The target is a DNA-binding GntR family transcriptional regulator from Kribbella, or possibly one domain of it. The site is an arginine-rich strand near its N-terminus, with a neighbouring strand and nearby loops. The binder is a nanobody, numbered sequentially along its chain. All structures and binding outcomes here come from a prediction model, not from experiment.

Target: MVRRRVMLIDDQAVELTDSYYPSKIASGTGLATAKKIRGGAVTLLAELGYEAGSVQEEISARPPTTDESAALDLADGEWVLILSRLIRTTAGEPLEMSIMTMTANGRRLRYQVSS

Starting nanobody, the first baseline: QVQLQESGGGLVQAGGSLRLSCAASGNVSIIQATGWYRQAPGKERELVASIGNDGNTLYADSVKGRFTISRDNAKNTVYLQMNSLKPEDTAVYYCAASDYGFDTSEPVSARHFKYWGQGTQVTVSS

Co-folded model of the target and the binder:
Amino acid sequence: MVRRRVMLIDDQAVELTDSYYPSKIASGTGLATAKKIRGGAVTLLAELGYEAGSVQEEISARPPTTDESAALDLADGEWVLILSRLIRTTAGEPLEMSIMTMTANGRRLRYQVSS
Amino acid sequence: QVQLQESGGGLVQAGGSLRLSCAASGNVSIIQATGWYRQAPGKERELVASIGNDGNTLYADSVKGRFTISRDNAKNTVYLQMNSLKPEDTAVYYCAASDYGFDTSEPVSARHFKYWGQGTQVTVSS
Repeated sequence: MVRRRVMLIDDQAVELTDSYYPSKIASGTGLATAKKIRGGAVTLLAELGYEAGSVQEEISARPPTTDESAALDLADGEWVLILSRLIRTTAGEPLEMSIMTMTANGRRLRYQVSS
Repeated sequence: QVQLQESGGGLVQAGGSLRLSCAASGNVSIIQATGWYRQAPGKERELVASIGNDGNTLYADSVKGRFTISRDNAKNTVYLQMNSLKPEDTAVYYCAASDYGFDTSEPVSARHFKYWGQGTQVTVSS
């Protein structure tokens, strides 16, 4: 199952998000019914017993596709940032795969590592 | 390819009700959001209501409490129930669809919708 979202800031599209869920999880949860999901899909899945155990993220940049340029209203020569995120259960099984495609101008991806 | 067909428009007296229908056909699985826009003569097209596949709804302030948007997934049809109609509601009503859901609490401008119906006239007499 895929959920597709666009983030608007002041009526401007700044991010496209495609989220993928395994069929067995999607058909057994509220994700398949298109109901409003409070707290997001990960929170719903945790409430149903699918606890997140790990997160893997990859960041890349590339020129946009034609569809991405239209959806994000990009100028010629603008690139996109891509953040892909794979969330696994505590048992190591895939829970959610997200692909976030962002306007590159003015975006920063920041993380902090604790030891 | 998505095609949208509106129905349910017509002439109604002030205080009355109408229900508009927007039936989707073609590659309907790509639709993530559906909305109703209206355009009165000499005015810009404005959002009336929208509904996402997640069930999230948005309404223009001018119709809150009077209009309700809903969806029947089995029929690929979105409805606009219009109650307590006023002469100011007179307009051509357009159904629109997007292949993205919107992450916002603010009205979404028409430019973000890719697919459009032909429009249906609603006329509210005083």

Every edit is to the nanobody's current baseline, and its contact partners are target residues.

## Round 1: Position 102

In CDR3, Phe102 rests against the target's Val6 and Leu8, and its backbone hydrogen-bonds to Arg5. What does Phe102 to Ile do?

Result: Predicted affinity decreases, and the model finds no reliable pose. The smaller side chain may cover this hydrophobic patch less well in this design.

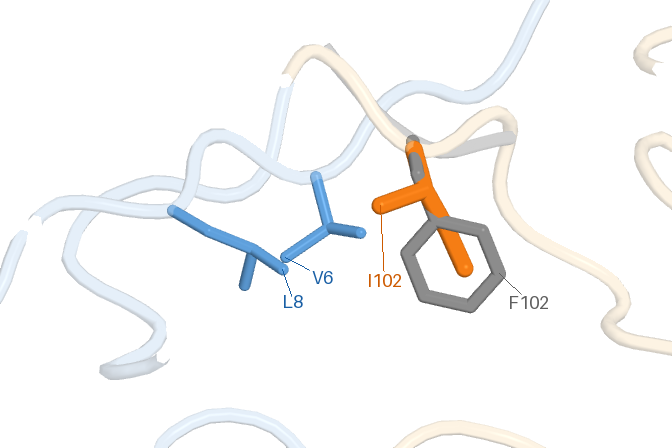
Phe102 to Ile beside Val6 and Leu8, with the old side chain gray, the new one orange and target residues blue. Here and below, any dashes link polar atoms that lie close in one sampled model; a bond that most other predictions lack is treated as absent in the text.

## Round 2: Positions 100 and 108

Tyr100 hydrogen-bonds to Arg4 and lies against Arg4, Arg5, Val6 and Leu16, while Val108 touches Leu8. How do Tyr100 to Ile and Val108 to His fare?

Result: The variant is far less likely to bind, by the model, and its placement is uncertain. Ile may lack the reach and polar tip for this spot, though His108 could also be responsible.

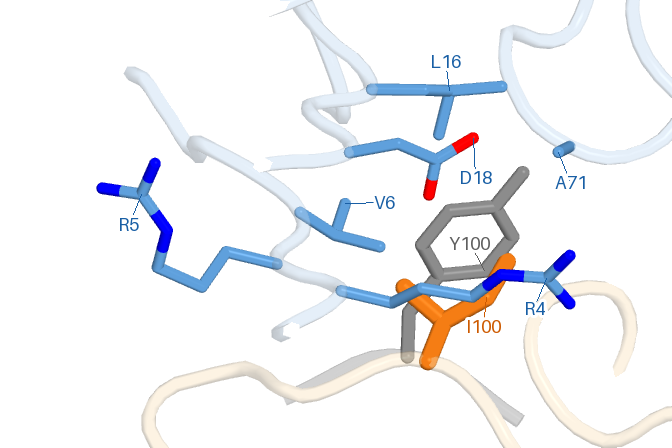
Tyr100 to Ile near Arg4, Arg5, Val6 and Leu16.

## Round 3: Positions 53 and 112

Asn53 in CDR2 has no lasting contact. His112 touches Leu8 and Asp11 and hydrogen-bonds to the latter's backbone. What follows from Asn53 to Ser and His112 to Phe?

Result: This is a poorer predicted binder, without a dependable pose. Phe cannot hydrogen-bond through its ring, a plausible but unisolated cause.

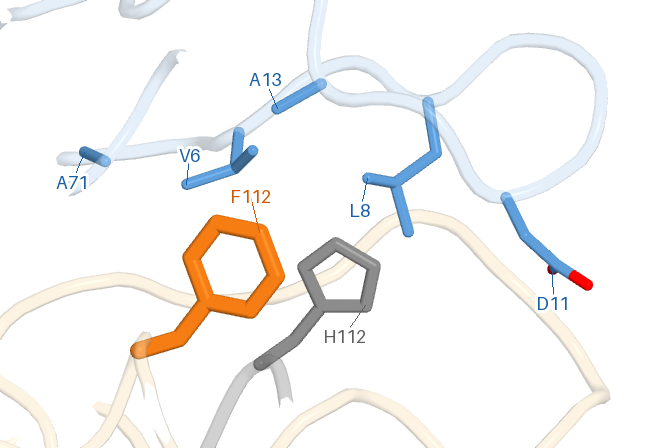
His112 to Phe near Leu8 and Asp11.

## Round 4: Positions 53 and 100

Asn53 has no steady partner, whereas Tyr100 spans Arg4 to Val6 and Leu16. What about Asn53 to Gly with Tyr100 to Asn?

Result: Predicted affinity decreases sharply, and no clear pose emerges. Asn100 is polar but probably too short, although Gly53 may contribute.

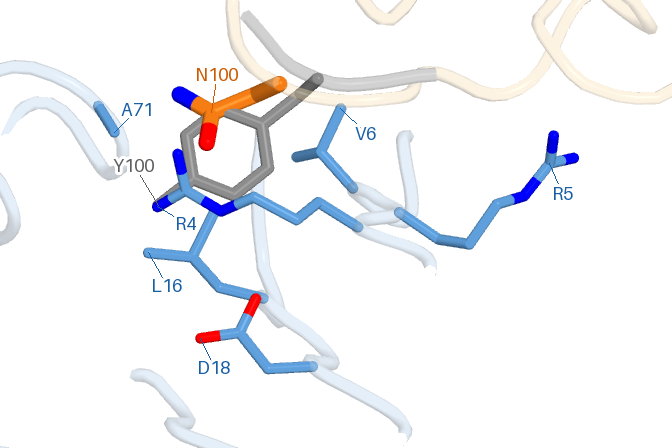
Tyr100 to Asn, overlaid on the baseline pose, near Arg4, Arg5 and Leu16.

## Round 5: Positions 55, 100, 101 and 104

Gly55 grazes Ala34 and Lys35, Tyr100 covers Arg4 to Val6, Gly101 pairs backbones with Arg4 and Val6, and Thr104 touches Leu8. How do Gly55 to Pro, Tyr100 to Leu, Gly101 to Ala and Thr104 to Leu combine?

Result: The nanobody is predicted to bind much more weakly, with no trustworthy placement. Leu100 lacks a polar tip and Pro55 restricts the backbone, but neither can be singled out.

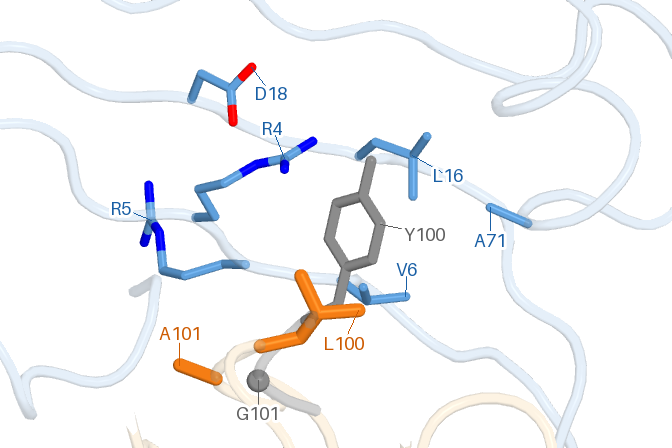
Tyr100 to Leu and Gly101 to Ala near Arg4, Arg5 and Val6.

## Round 6: Positions 53 and 101

Asn53 lacks a regular contact, and Gly101 bonds to the backbone of Arg4 and Val6. What happens with Asn53 to Asp and Gly101 to Asn?

Result: Predicted affinity increases, and both edits enter the baseline. Asp53 forms a salt bridge with Arg3, while Asn101 keeps the backbone pairing. Gln32 gains a hydrogen bond to Arg4's backbone, and Phe102 loses its bond to Arg5. Added negative charge plausibly suits this basic strand, though the edits share the credit.

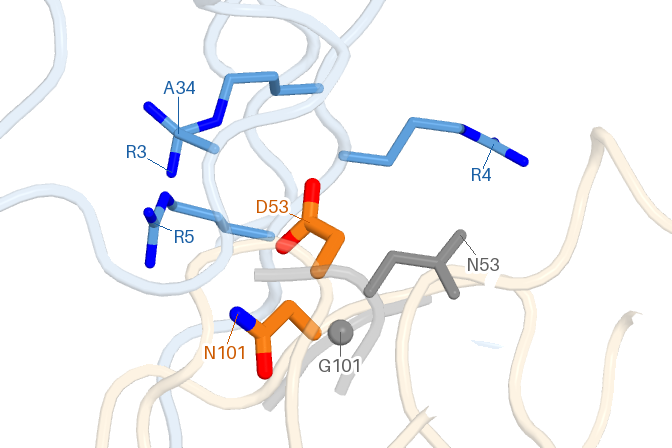
Gly101 to Asn and Asn53 to Asp near Arg3, Arg4 and Arg5.

## Round 7: Positions 99, 100, 101 and 109

Asp99 forms a salt bridge with Arg4, Tyr100 and Asn101 lie along Arg4 to Val6, and Ser109 hydrogen-bonds to Asp11. What comes of Asp99 to Glu, Tyr100 to Asn, Asn101 to Phe and Ser109 to Tyr?

Result: A far poorer predicted binder emerges, with an unresolved pose. Asn100 again accompanies a large loss, though the new aromatic rings might also crowd the interface.

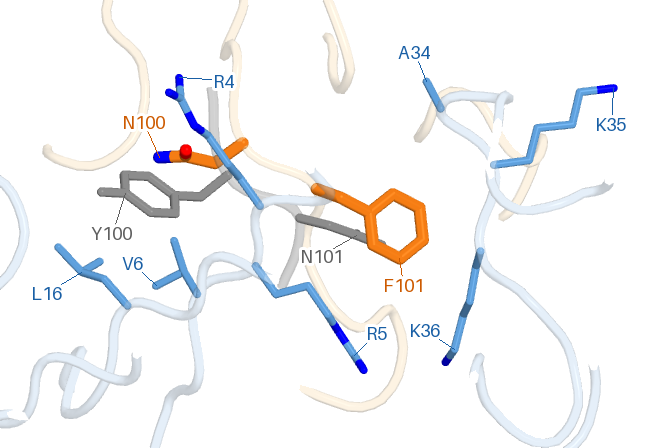
Tyr100 to Asn and Asn101 to Phe near Arg4, Arg5 and Val6.

## Round 8: Position 99

Asp99 pairs its charge with Arg4. What does Asp99 to Glu do alone?

Result: Predicted affinity is about unchanged, so the baseline stays. Glu keeps the salt bridge, suggesting that the previous loss came from the other edits.

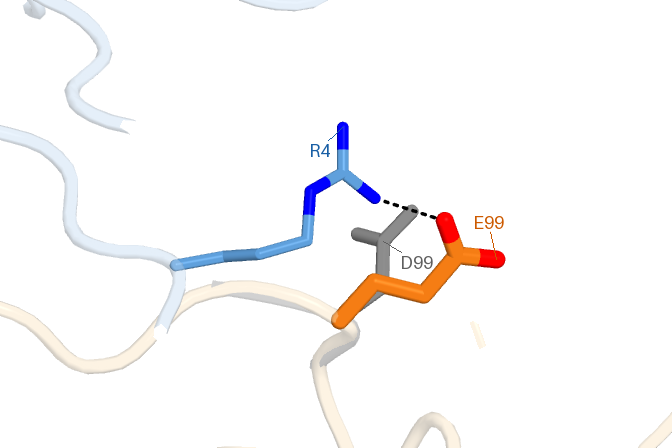
Asp99 to Glu beside Arg4.

## Round 9: Position 99 again

Starting from the same salt bridge to Arg4, what does Asp99 to Leu do?

Result: By the model, the variant is less likely to bind. Leu only brushes Arg4. Negative charge near this basic stretch seems more useful than hydrophobic bulk.

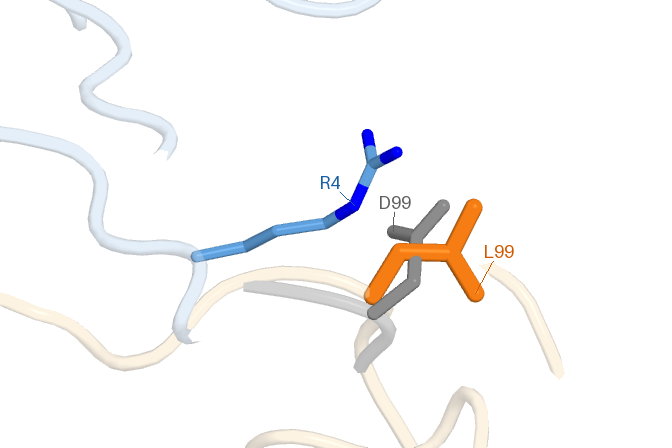
Asp99 to Leu beside Arg4.

## Round 10: Position 100

Tyr100 hydrogen-bonds to Arg4 and contacts Arg5, Val6 and Leu16. How does Tyr100 to Arg fare?

Result: The design is predicted to bind more tightly and becomes the baseline. Arg100 keeps the packing, hydrogen-bonds to Arg5's backbone and forms a salt bridge with Asp18. Asp99 adds a backbone bond to Arg4, and Asp103 now touches Met7. Reaching Asp18 apparently outweighs the like charge of nearby Arg4.

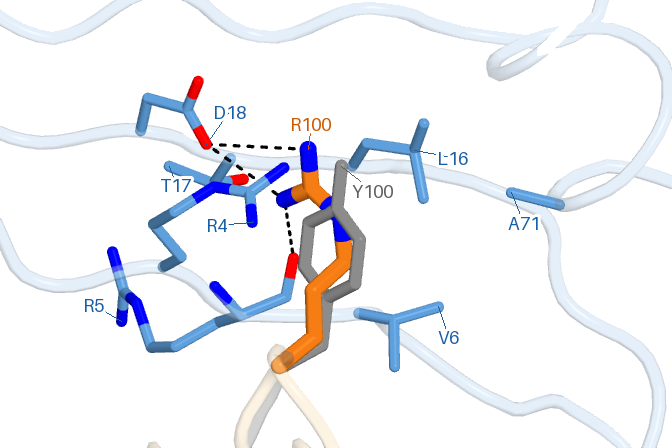
Tyr100 to Arg near Arg4, Arg5, Leu16 and Asp18.

## Round 11: Positions 54, 100, 101 and 103

Asp54 now bonds to Ile37's backbone, Arg100 reaches Asp18, and Asn101 and Asp103 pair with the strand at Arg4 and Val6. What follows from Asp54 to Glu, Arg100 to Lys, Asn101 to Phe and Asp103 to Leu?

Result: Predicted affinity decreases greatly, and the model cannot settle on a pose. Keeping a positive charge at 100 is insufficient in this combination, but Lys itself cannot be judged.

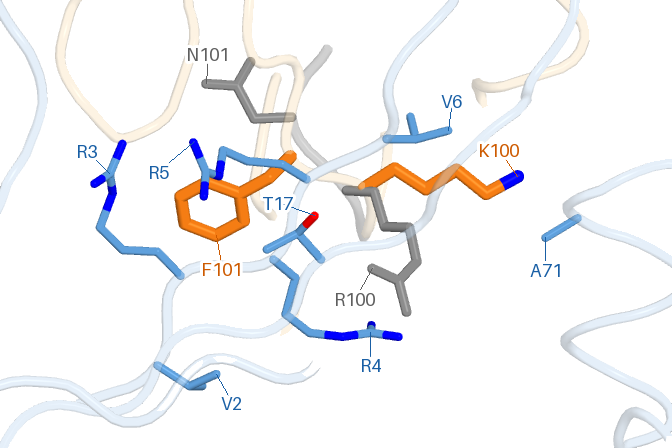
Arg100 to Lys and Asn101 to Phe, overlaid on the baseline pose, near Arg4, Arg5 and Val6.

## Round 12: Positions 99 and 102

Asp99 holds Arg4 by a salt bridge and a backbone bond, and Phe102 covers Val6 and Leu8. What about Asp99 to Glu with Phe102 to Ile?

Result: The variant is about as likely to bind, by the model, and is not kept. Glu99 hardly meets Arg4, but Ile102 retains the packing. Asp53 gains a backbone bond to Arg3, and Arg100 bonds to Thr17's backbone. Ile was costly in round 1, so its effect seems to depend on the surrounding residues.

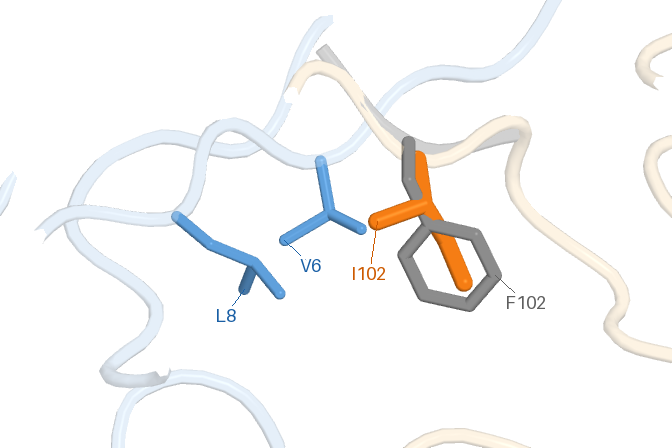
Phe102 to Ile beside Val6 and Leu8.

## Round 13: Positions 54, 100, 102 and 104

Asp54 contacts Ile37, Arg100 pairs with Asp18, and Phe102 and Thr104 rest on Leu8. How do Asp54 to Pro, Arg100 to Tyr, Phe102 to Tyr and Thr104 to Ser fare?

Result: Binding is predicted to be much weaker, with no reliable pose. Tyr100 gives up the charge that suited Asp18, and Pro54 cannot donate a backbone hydrogen bond. Either may contribute.

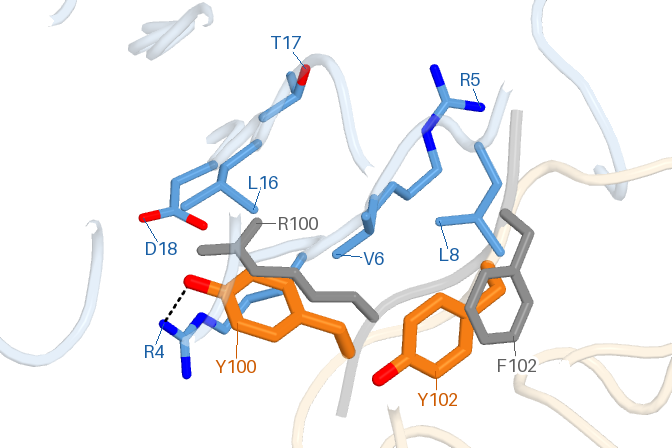
Arg100 to Tyr and Phe102 to Tyr near Val6, Leu8 and Asp18.

## Round 14: Positions 56, 99, 100 and 101

Asn56 skims Lys36, Asp99 holds Arg4, Arg100 reaches Asp18, and Asn101 pairs with the strand. What comes of Asn56 to Ser, Asp99 to Asn, Arg100 to Tyr and Asn101 to Glu?

Result: This is a much poorer predicted binder. Glu101 keeps the pairing and gains a salt bridge with Arg3, but those from positions 99 and 100 disappear. Gln32 leaves Arg4, and Asp54 trades its Ile37 bond for packing on Lys35 and Lys36. The losses presumably outweigh the gains.

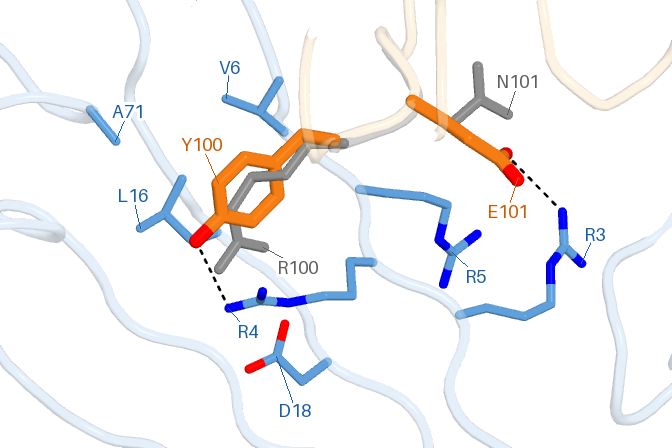
Arg100 to Tyr and Asn101 to Glu near Arg3, Arg4 and Asp18.

## Round 15: Positions 54, 99, 101 and 112

Asp54 bonds to Ile37, Asp99 and Asn101 to Arg4, and His112 to Asp11. What do Asp54 to Leu, Asp99 to Thr, Asn101 to Ala and His112 to Tyr do?

Result: The model finds binding far less likely. Leu54 lies against Arg3 and Ile37, Ala101 keeps the pairing, and Tyr112 extends to Ala13. However, Thr99 scarcely reaches Arg4, Asp103 leaves Met7, and Ser109 loses a bond to Asp11. Removing acids from beside a basic surface may explain the drop.

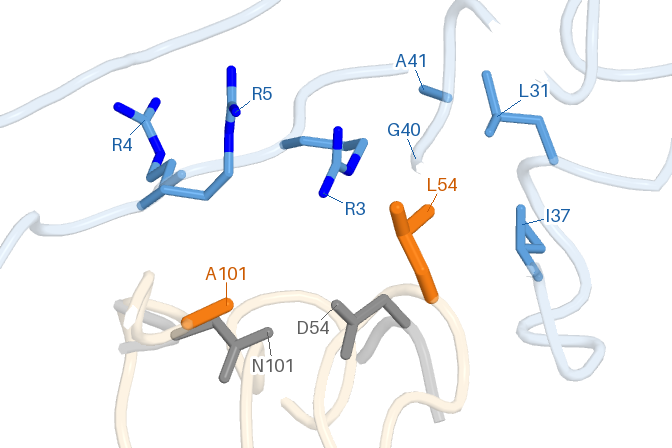
Asp54 to Leu and Asn101 to Ala near Arg3, Arg4 and Ile37.

## Round 16: Position 99 beside Arg100

Asp99 has a salt bridge and a backbone bond to Arg4. What does Asp99 to Glu do on this baseline?

Result: Predicted affinity holds about level, and the baseline stays. Glu99 only grazes Arg4, while Arg100 gains a bond to Thr17's backbone. The direct salt bridge looks dispensable when the charge remains.

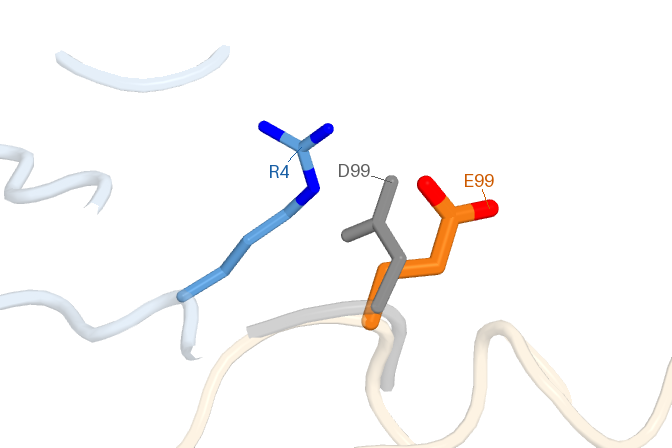
Asp99 to Glu beside Arg4.

## Round 17: Positions 32, 99, 108 and 111

Gln32 in CDR1 and Asp99 both bond to Arg4, Val108 touches Leu8, and Arg111 forms a salt bridge with Asp11. How do Gln32 to Tyr, Asp99 to Glu, Val108 to Ile and Arg111 to Lys combine?

Result: The variant is a better predicted binder, and all its edits are carried forward. Tyr32 lies across Val2, Arg3 and Arg4 and hydrogen-bonds to Val2's backbone. Glu99 keeps only the backbone bond, Ile108 stays on Leu8, Lys111 hardly contacts Asp11, and Arg100 bonds to Thr17's backbone. The ring's wider coverage is a plausible cause, though it is not tested alone.

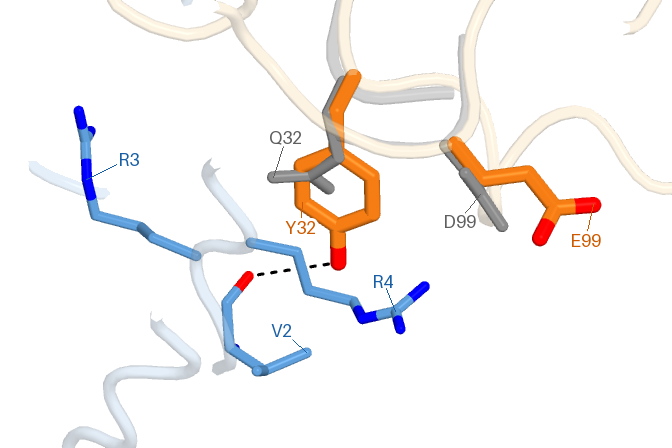
Gln32 to Tyr and Asp99 to Glu near Val2, Arg3 and Arg4.

## Round 18: Position 105

Ser105 has no persistent target contact. What does Ser105 to Thr do?

Result: Predicted affinity is essentially the same, and the edit is not kept. Thr also stays clear of the target, which probably explains this.

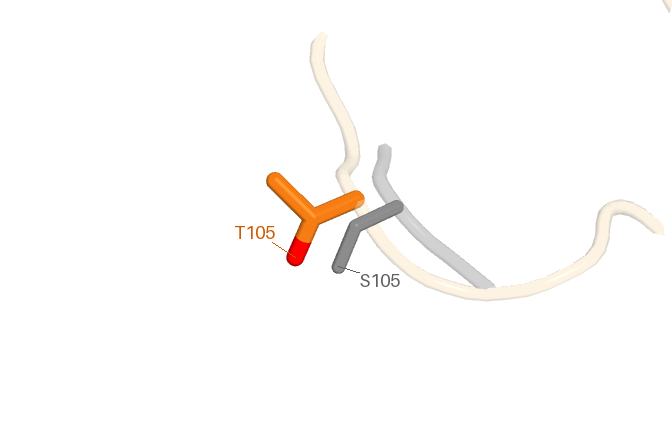
Ser105 to Thr, with no target residue close enough to draw.

## What the target wants

The best design comes from round 17. It is predicted to bind far more tightly than the start, and its modelled interface is moderately confident.

Final nanobody: QVQLQESGGGLVQAGGSLRLSCAASGNVSIIYATGWYRQAPGKERELVASIGDDGNTLYADSVKGRFTISRDNAKNTVYLQMNSLKPEDTAVYYCAASERNFDTSEPISAKHFKYWGQGTQVTVSS

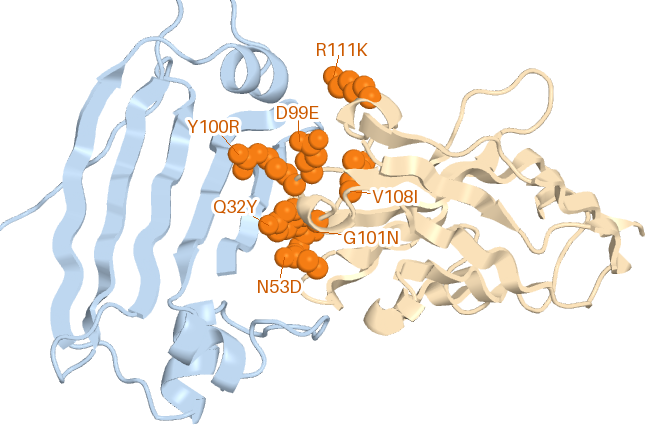
The final complex, with the target pale blue, the nanobody pale orange and side chains that differ from the start as orange spheres.

The predictions favor a CDR3 whose backbone, at 101 and 103, pairs with the target's Arg4, Val6 and Leu8. The clearest side-chain preference is Arg at 100, long enough to pack across the strand and reach Asp18. Position 99 favors an acid, either Asp or Glu.

Around the target's Leu8, the favored design places hydrophobic side chains at 102 and 108, along with Thr104, while polar Ser109 and His112 hold Asp11. CDR2 backbone at 54 and 55 meets Lys36 and Lys35. Tyr32, Asp53, Asn101, Ile108 and Lys111 are supported only in combination, and the Asp53 salt bridge is absent from the final model.

The predictions argue against replacing the acid at 99 with a neutral residue. On combined edits only, they also disfavor short or purely aliphatic side chains at 100, Phe at 101 and proline at 54 or 55.